# Nanobody designs against the chaperone NapD

Target, chaperone NapD from bacteria (the sequence may be one domain of it): MAIAGLLVHTLEEHLEDVEKQIKGMPEMTTYGKHQDQYVVVVAEAPSDQMEERVDHIKELEGVLTIYTTYVTIEDEI

Starting nanobody, numbered sequentially along the chain: QVQLQESGGGLVQAGGSLRLSCAASGRTSIIAIMGWFRQAPGKEREFVAAIEWRGGNTYDADSVKGRFAISRDNAKNTVYLQMNSLKPEDTAVYYCAAGLFDFFEDAADLYIYWGQGTQVTVSS

This is the structural model for those sequences.
């Protein structure tokens, strides 16, 4: 399992809808919004699936980009 | 998933010193930055200082620059705030916080985990 912090940059008019859609994703936990244009997200997913899960968010209407911070692999020996 | 516990607050006379501690437990490997914020009665939460978990870069608010110093002990997963030359306007509840982002270090909205706070009171 990998853990990543995501800062999802959205168009302001799509911010609430993007947050709602992310809340529906089982791998994602939202922690609020920043400056009315970012959704603060923590993602937990298998390390070989993390890029695909993040790419799914990038495809949502109104998402401009995602800033991804340090990725931690929980199951590393 | 990260728990933070502050300690070291109390009552001190102006010009005095205190050292706050914040012990992190749980999934501490995900922490990118640790910070201190404070909130006085009737005011908004204010950034005080932050330290990057890796690399050790520190950041100070202008209001405390030269008087407060943040440091860490990675072996103990603990961050310290050394507060010197305390003034009555430093009176506040001090909160330790942890985030997964090491940019926008003064933005409270980007800190995900928070302690319960410790009271610092500076008498004149």
């Amino acid at each position: 399992m990998a853990i990543a912090g995501l800062l999802v940059h959205t168009l302001e008019e799509h911010l609430e809808d993007v947050e709602k859609q992310i809340k529906g994703m089982p791998e994602m936990t939202t922690y609020g919004k920043h400056q009315d244009q970012y959704v603060v997200v923590v993602a937990e997913a298998p390390s070989d699936q993390m890029e695909e899960r993040v790419d799914h968010i990038k495809e949502l209407e109104g998402v401009l980009t995602i800033y991804t911070t340090y990725v931690t692999i929980e199951d590393e020996i | 998933q990260v728990q933070l516990q502050e300690s070291g607050g109390g009552l001190v006379q102006a010009g005095g010193s205190l050292r706050l501690s914040c012990a992190a437990s749980g999934r501490t490997s995900i922490i990118a930055i640790m910070g201190w914020f404070r909130q006085a009665p009737g005011k908004e939460r204010e950034f005080v200082a932050a330290i990057e978990w890796r690399g050790g870069n520190t950041y100070d608010a202008d209001s405390v620059k030269g008087r407060f110093a943040i440091s860490r002990d990675n072996a103990k997963n603990t961050v310290y705030l050394q507060m010197n030359s305390l003034k009555p306007e430093d009176t506040a509840v001090y909160y330790c916080a942890a985030g997964l982002f090491d940019f926008f270090e003064d933005a409270a909205d980007l800190y995900i985990y928070w302690g319960q706070g410790t009271q610092v009171t500076v008498s004149s």

Structures and outcomes alike are computed: how well a design is said to bind is judged from the interface in its predicted structure, and nothing here is measured.

## The two ends of CDR3

The first step makes two substitutions in CDR3, L100→W/Y113→F. The pair is predicted to weaken binding, so the starting design stays the incumbent. In that design the binder's L100 packs against the target's G5, and its backbone hydrogen-bonds to the target's T69, while Y113 has no steady target contact. In the variant neither new side chain is placed with confidence. Tryptophan is much bulkier than leucine and may not fit beside G5, but the two changes are not separated here.

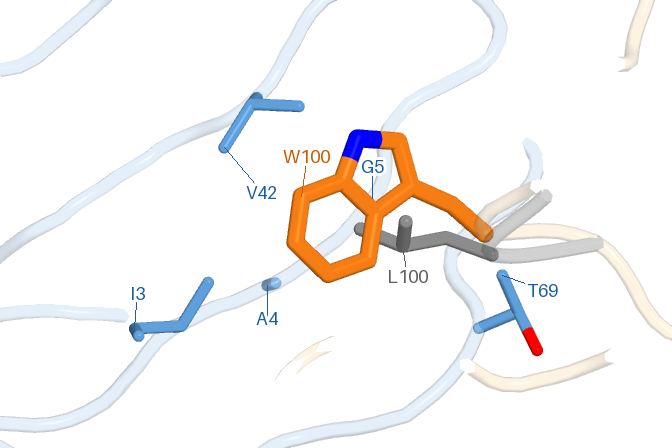
Close-up of L100→W, with the old side chain in gray, the new one in orange and the target's I3, A4, G5, V42 and T69 in blue. In every panel, a dashed line is a polar contact in that particular model; the text goes by what most predictions agree on, which may be fewer bonds.

## CDR1 alongside CDR3

The next step pairs a CDR1 substitution with a CDR3 one, I30→T/F103→L. Computed binding stays about level, and the incumbent is kept. The binder's I30 packs on the target's I3 and T72; T30 keeps only T72, as might be expected of a smaller, more polar side chain. At 103, phenylalanine packs on the target's L7, whereas leucine packs on the target's Y67 instead. Each position gives up one contact or swaps it for another, which agrees with the flat result.

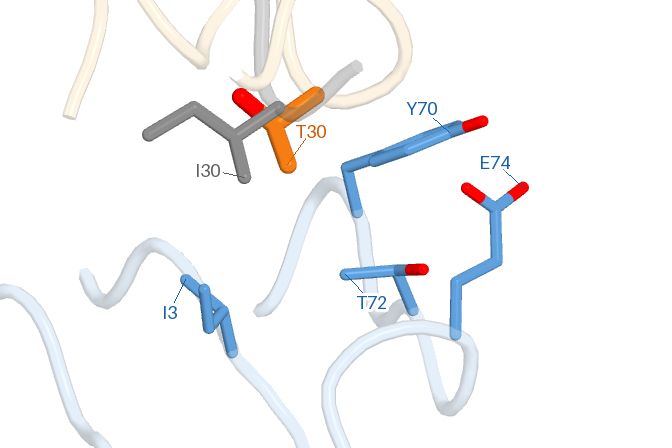
Close-up of I30→T, with the target's I3, Y70, T72 and E74.

The following step also touches both loops, with A32→I in CDR1 and A107→S in CDR3. This pair ranks better and becomes the new incumbent. The binder's A32 has no steady target contact, while I32 packs on the target's T69 and V71. Position 107 lies close to the target's H34 without a firm contact, before and after. Elsewhere, the binder's F104 gains the target's L7 and I112 gains V42, while R27 loses E74 and F101 loses T69. The larger greasy side chain at 32 probably helps by covering more of the target, though the serine's share is untested.

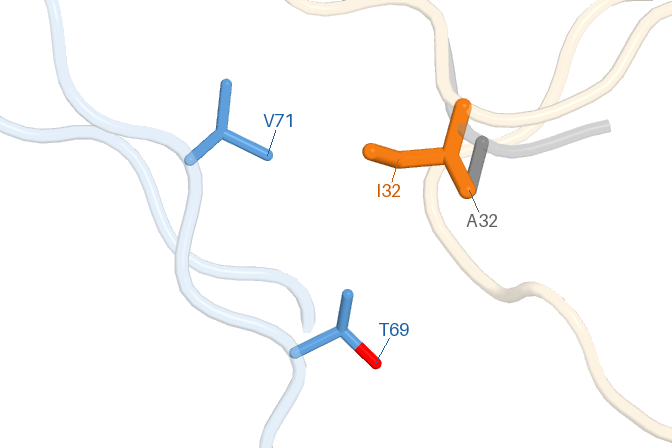
Close-up of A32→I, with the target's T69 and V71.

Now I30→W in CDR1 is combined with D109→T in CDR3. The predicted effect is negative, and the incumbent stands. The binder's I30 packs on the target's I3 and V71; W30 keeps I3 but exchanges V71 for the acidic E44. D109 both hydrogen-bonds to the target's H34 and packs on it, and T109 keeps only the hydrogen bond. The binder's R27 also loses its packing on I3. Threonine lacks aspartate's negative charge, which may matter near the basic K33 and H34, but either substitution could be behind the drop.

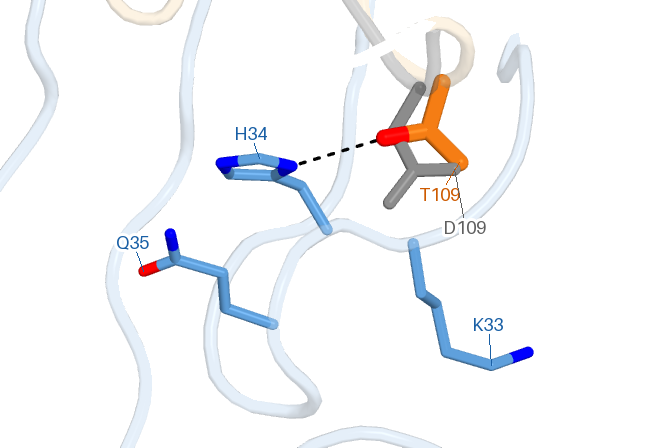
Close-up of D109→T, with the target's K33, H34 and Q35.

## The later part of CDR3 and its middle

Two neighboring CDR3 positions change together in L110→P/I112→T. The variant ranks far worse and is dropped. In the incumbent, the binder's L110 packs on the target's L7 and H34, and I112 packs on Y31 and V42. Neither replacement is placed with confidence, so those contacts can't be counted on. Proline restricts the backbone and threonine is more polar than isoleucine; either could plausibly disturb a greasy contact area, and the step doesn't say which does.

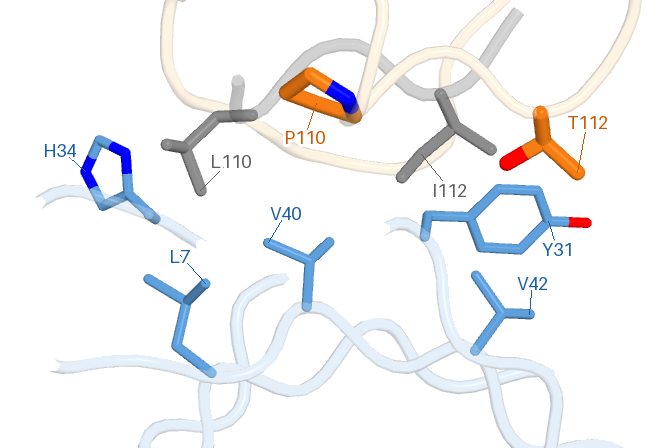
Close-up of L110→P/I112→T, with the target's L7, Y31, H34, V40 and V42.

A single CDR3 substitution follows, F103→I. It ranks far better, and the variant takes over as the incumbent. The binder's F103 packs only on the target's L7, while I103 packs on both L7 and Y67. Its neighbors gain as well: F101 now packs on Y67, D102 hydrogen-bonds to Y67, and F104 packs on Y38. A likely reason is that the more compact isoleucine lets this stretch settle closer to the target. The earlier leucine, tried alongside I30→T, reached Y67 but gave up L7, so being aliphatic is not enough by itself.

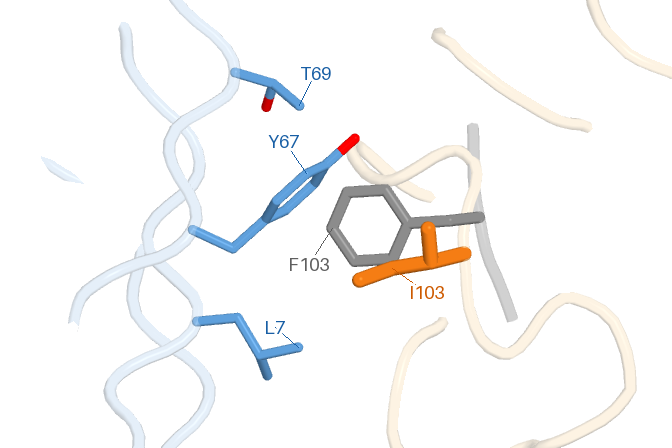
Close-up of F103→I, with the target's L7, Y67 and T69.

Next, S107→D places an acid in the same loop. Computed binding goes down by a large margin, and the incumbent is unchanged. The binder's S107 hydrogen-bonds to the target's H34; D107 keeps that bond and packs on H34 too. The losses fall on other binder residues: I103 gives up L7, F104 gives up Y38, and D109 gives up K33. Perhaps the larger, charged side chain improves its own contact at its neighbors' expense.

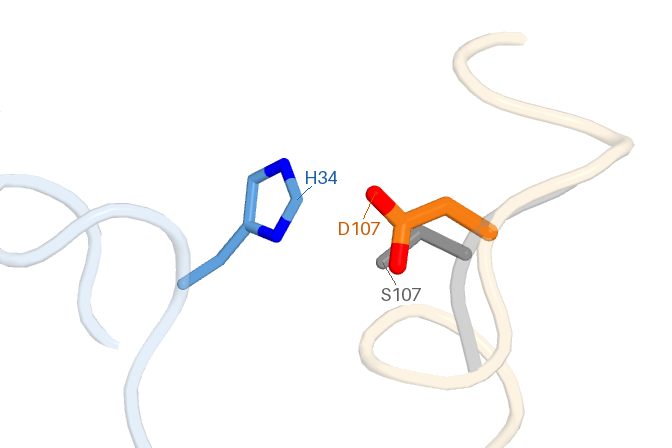
Close-up of S107→D, with the target's H34.

Position 100 comes up again, this time alone, as L100→F. The variant is predicted to bind worse and isn't carried forward. The binder's L100 packs on the target's G5 and V42, with its backbone hydrogen-bonded to T69. F100 keeps all of this and adds I3, while the binder's D109 loses K33. On contacts alone the decline is hard to explain; the phenylalanine ring may simply be too large to sit comfortably here.

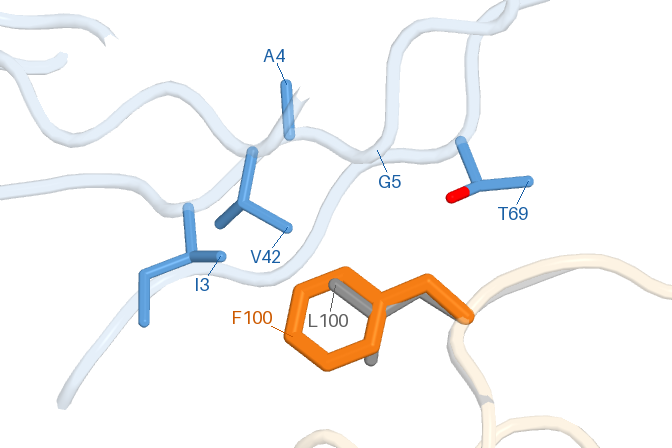
Close-up of L100→F, with the target's I3, A4, G5, V42 and T69.

## Positions 27 and 105

Two charged residues are replaced in R27→Q/E105→I, the first in CDR1 and the second in CDR3. The pair is predicted to strengthen binding, and it becomes the incumbent. This is surprising from the contacts. The binder's R27 packs on the target's I3 and I73 and forms a salt bridge with E44, whereas Q27 only grazes I3 and I73. Position 105 has no steady target contact in either form, and the binder's D109 loses K33. The contacts therefore don't account for the gain, and it can't be assigned to one substitution.

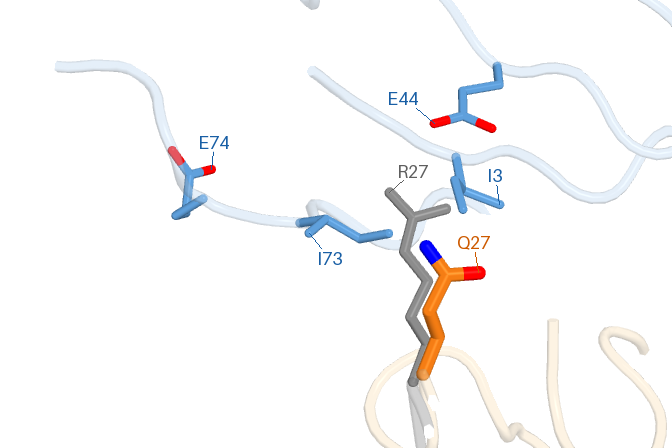
Close-up of R27→Q, with the target's I3, E44, I73 and E74.

## The greasy face of CDR3

At the far end of CDR3, I112→Y is tried alone. It ranks far worse, leaving the incumbent in place. The binder's I112 packs on the target's Y31 and V42; Y112 holds both and adds V40. More contact thus comes with a much poorer prediction, and the contact list doesn't say why. One possibility is that tyrosine, larger and with a polar hydroxyl, is a poor match for a spot that isoleucine fills neatly.

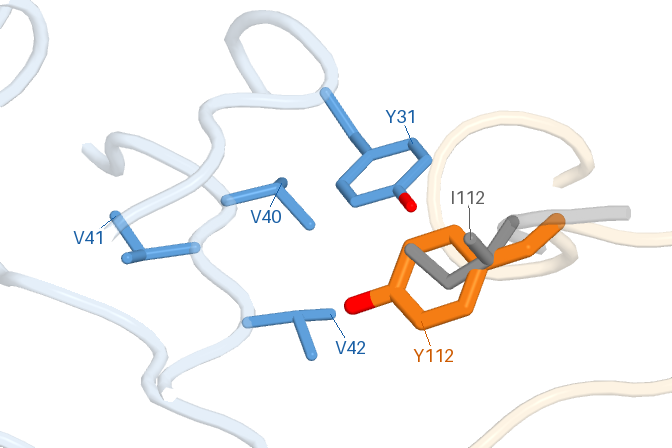
Close-up of I112→Y, with the target's Y31, V40, V41 and V42.

L110→W then alters the binder's other aliphatic residue in this part of the loop. Computed binding falls sharply, and the incumbent remains. L110 packs on the target's L7 and H34, but the model can't settle on a position for W110. Tryptophan is greasy too, so size is the likelier problem. Since this change stands alone, it shows that position 110 is sensitive in its own right.

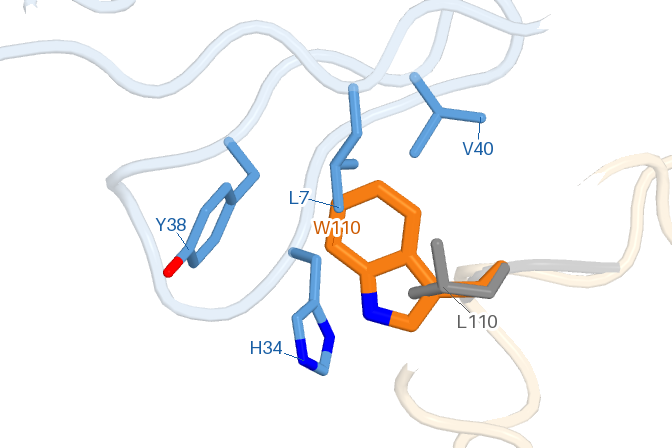
Close-up of L110→W, the variant laid onto the earlier design's pose, with the target's L7, H34, Y38 and V40.

Further forward in CDR3, F101→M swaps an aromatic side chain for a flexible one. The variant is predicted to bind worse, and the incumbent holds. The binder's F101 packs on the target's G5, L6, L7, V40 and Y67; M101 keeps all but V40. The backbone hydrogen bond from the binder's L100 to T69 also disappears, though I32 gains T69 and D109 gains K33. Methionine has no ring, so it probably fills this site less fully.

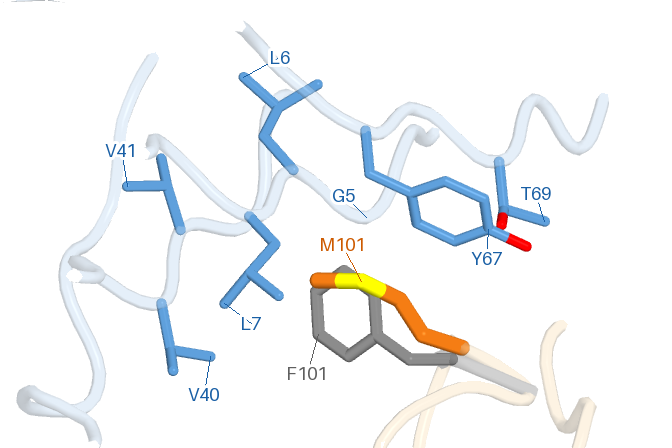
Close-up of F101→M, with the target's G5, L6, L7, V40, V41, Y67 and T69.

The same position gets a larger aromatic in F101→W/F104→Y. The predicted effect is negative, and nothing is carried forward. W101 packs on the same five target residues as F101. Y104 keeps F104's packing on the target's L7, H34 and Y38 and adds a hydrogen bond to Y38. The contacts alone would not suggest a decline, and the pair leaves open which residue is responsible.

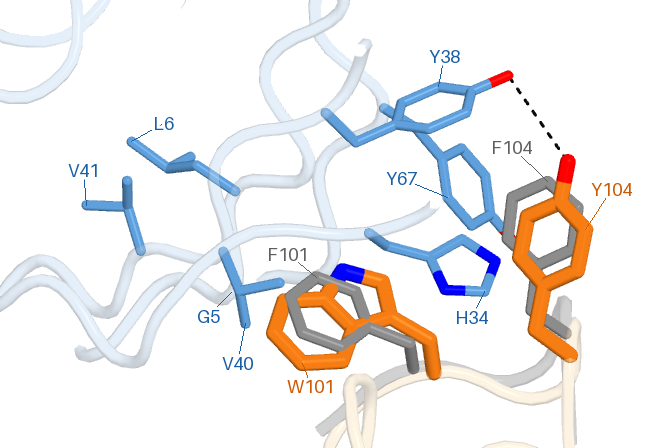
Close-up of F101→W/F104→Y, with the target's G5, L6, H34, Y38, V40, V41 and Y67.

F104→Y is then made by itself. It ranks about the same as the incumbent, which stays. The contacts match those of the previous step: packing on the target's L7, H34 and Y38, plus the new hydrogen bond to Y38. The cost of burying a polar hydroxyl may cancel what the bond adds. With this substitution neutral alone, suspicion for the previous decline shifts toward W101.

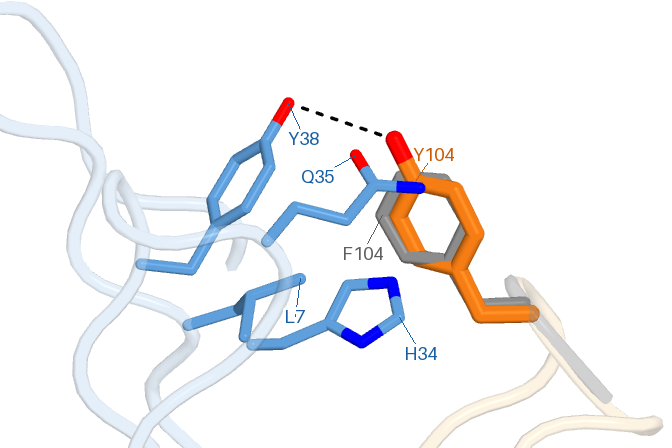
Close-up of F104→Y, with the target's L7, H34, Q35 and Y38.

## CDR1 and the acidic side of the target

Two CDR1 positions become basic in Q27→R/S29→K. Computed binding barely moves, and the incumbent is retained. The binder's R27 regains firm packing on the target's I3 and I73 and the salt bridge with E44. K29, like S29, makes only glancing contact, now with V71 alone. A salt bridge at an exposed edge often earns little, because both charges must give up water, and that may be the case here.

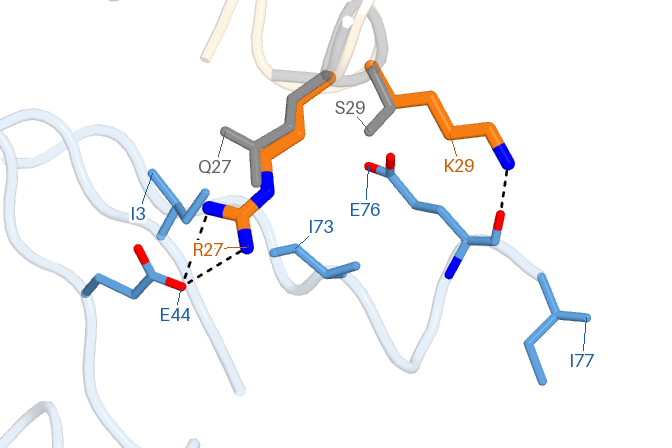
Close-up of Q27→R/S29→K, with the target's I3, E44, I73, E76 and I77.

## Positions 55, 101 and 109

A CDR2 substitution joins a CDR3 one in G55→S/F101→W. The pair ranks worse, so the incumbent is untouched. Neither G55 nor S55 has a steady target contact. W101 gains a side-chain hydrogen bond to the backbone of the target's G5 and still packs on G5, L6, L7 and V40, but it loses Y67. Elsewhere, the binder's I32 gains T69 and I112 loses V42. Tryptophan at 101 has now accompanied two declines with different partners, which suggests it is too big for the site, though it is never tested alone.

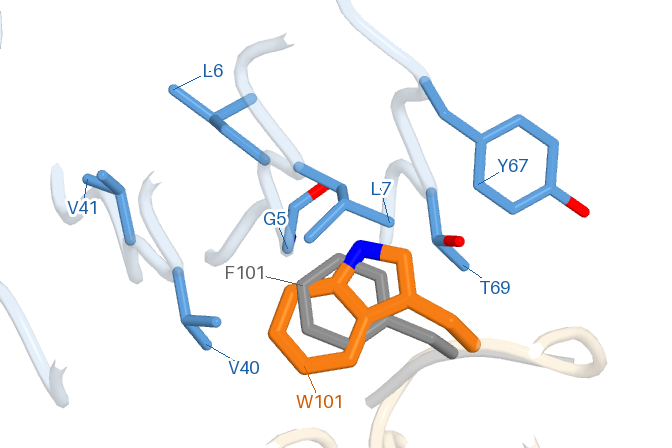
Close-up of F101→W, with the target's G5, L6, L7, V40, V41, Y67 and T69.

D109→Y replaces an acid in CDR3 with a large aromatic. Predicted binding drops steeply, and the incumbent stays. The binder's D109 hydrogen-bonds to the target's H34 and packs on it; Y109 loses both and only brushes K33 and V40. The negative charge probably suits this basic patch, and tyrosine can't supply it.

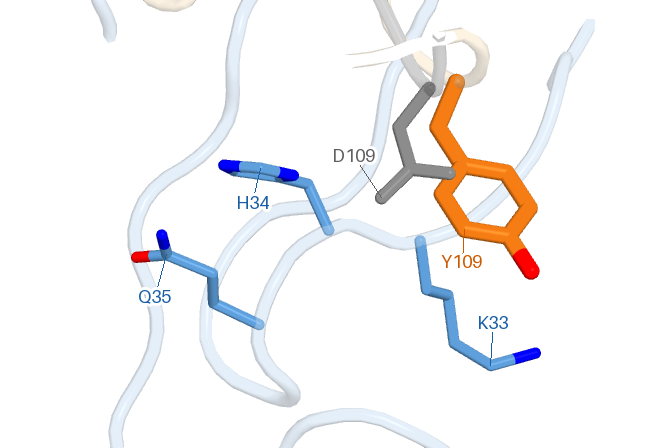
Close-up of D109→Y, with the target's K33, H34 and Q35.

## Positions 29 and 100

S29→K returns alone in CDR1. The prediction is again about level, and the incumbent is kept. The binder's S29 lightly touches the target's V71 and I73, while K29 forms a hydrogen bond from its backbone to Y70. That bond doesn't depend on the lysine side chain, and it brings no visible gain.

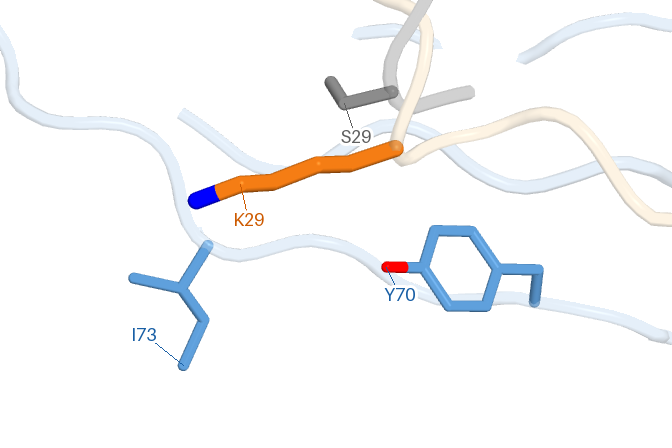
Close-up of S29→K, with the target's Y70 and I73.

L100→Q puts a polar side chain at the start of CDR3. It is predicted to weaken binding and is not adopted. The backbone hydrogen bond to the target's T69 survives, but Q100 loses L100's packing on G5 and V42, and the binder's I30 loses V71. A polar side chain is likely a poor partner for this greasy surface, and the backbone bond doesn't make up for it.

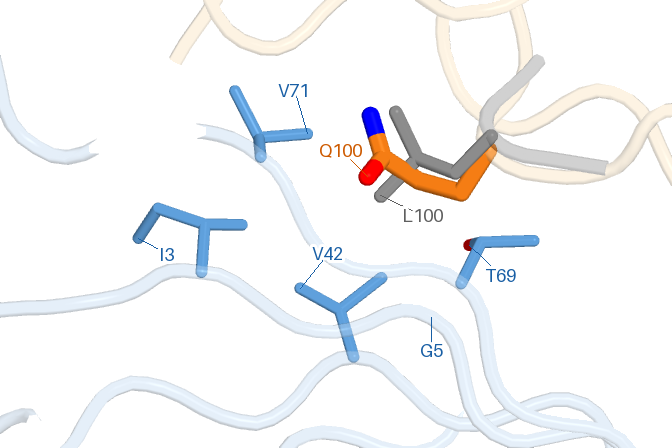
Close-up of L100→Q, with the target's I3, G5, V42, T69 and V71.

## The whole interface

The overall best is the design reached with R27→Q/E105→I. It also carries A32→I, A107→S and F103→I, and it ranks far better than the starting design.

Best design: QVQLQESGGGLVQAGGSLRLSCAASGQTSIIIIMGWFRQAPGKEREFVAAIEWRGGNTYDADSVKGRFAISRDNAKNTVYLQMNSLKPEDTAVYYCAAGLFDIFIDSADLYIYWGQGTQVTVSS

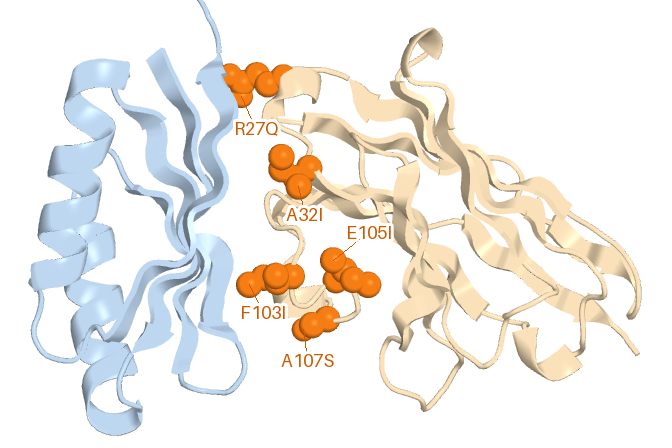
The whole final complex, with the target in pale blue, the binder in pale orange and the side chains that differ from the start as orange spheres.

## What this target wants from a binder

The predictions favor a CDR3 that lays well-sized greasy side chains on the target's G5, L6, L7, V40, V42 and Y67. Leucine does best of those tried at 100 and 110, phenylalanine at 101, and isoleucine at 103 and 112. At 100, both bulkier and more polar replacements rank worse. Position 104 accepts phenylalanine or tyrosine equally.

Beside the target's K33 and H34, the predictions favor an acid at 109 and a small, neutral serine at 107, where a second acid is costly. In CDR1, isoleucine at 32 looks useful, although it arrives together with that serine. Positions 27 and 29 are more forgiving, and added positive charge there brings no predicted benefit. Isoleucine at 105 belongs to the best design, but its own contribution remains unknown.

What to avoid, on these predictions, is extra bulk at 100, 110 and 112, and probably at 101, along with polar side chains where the surface is greasy. More contacts don't guarantee a better prediction: Y112 and F100 both add one and rank worse.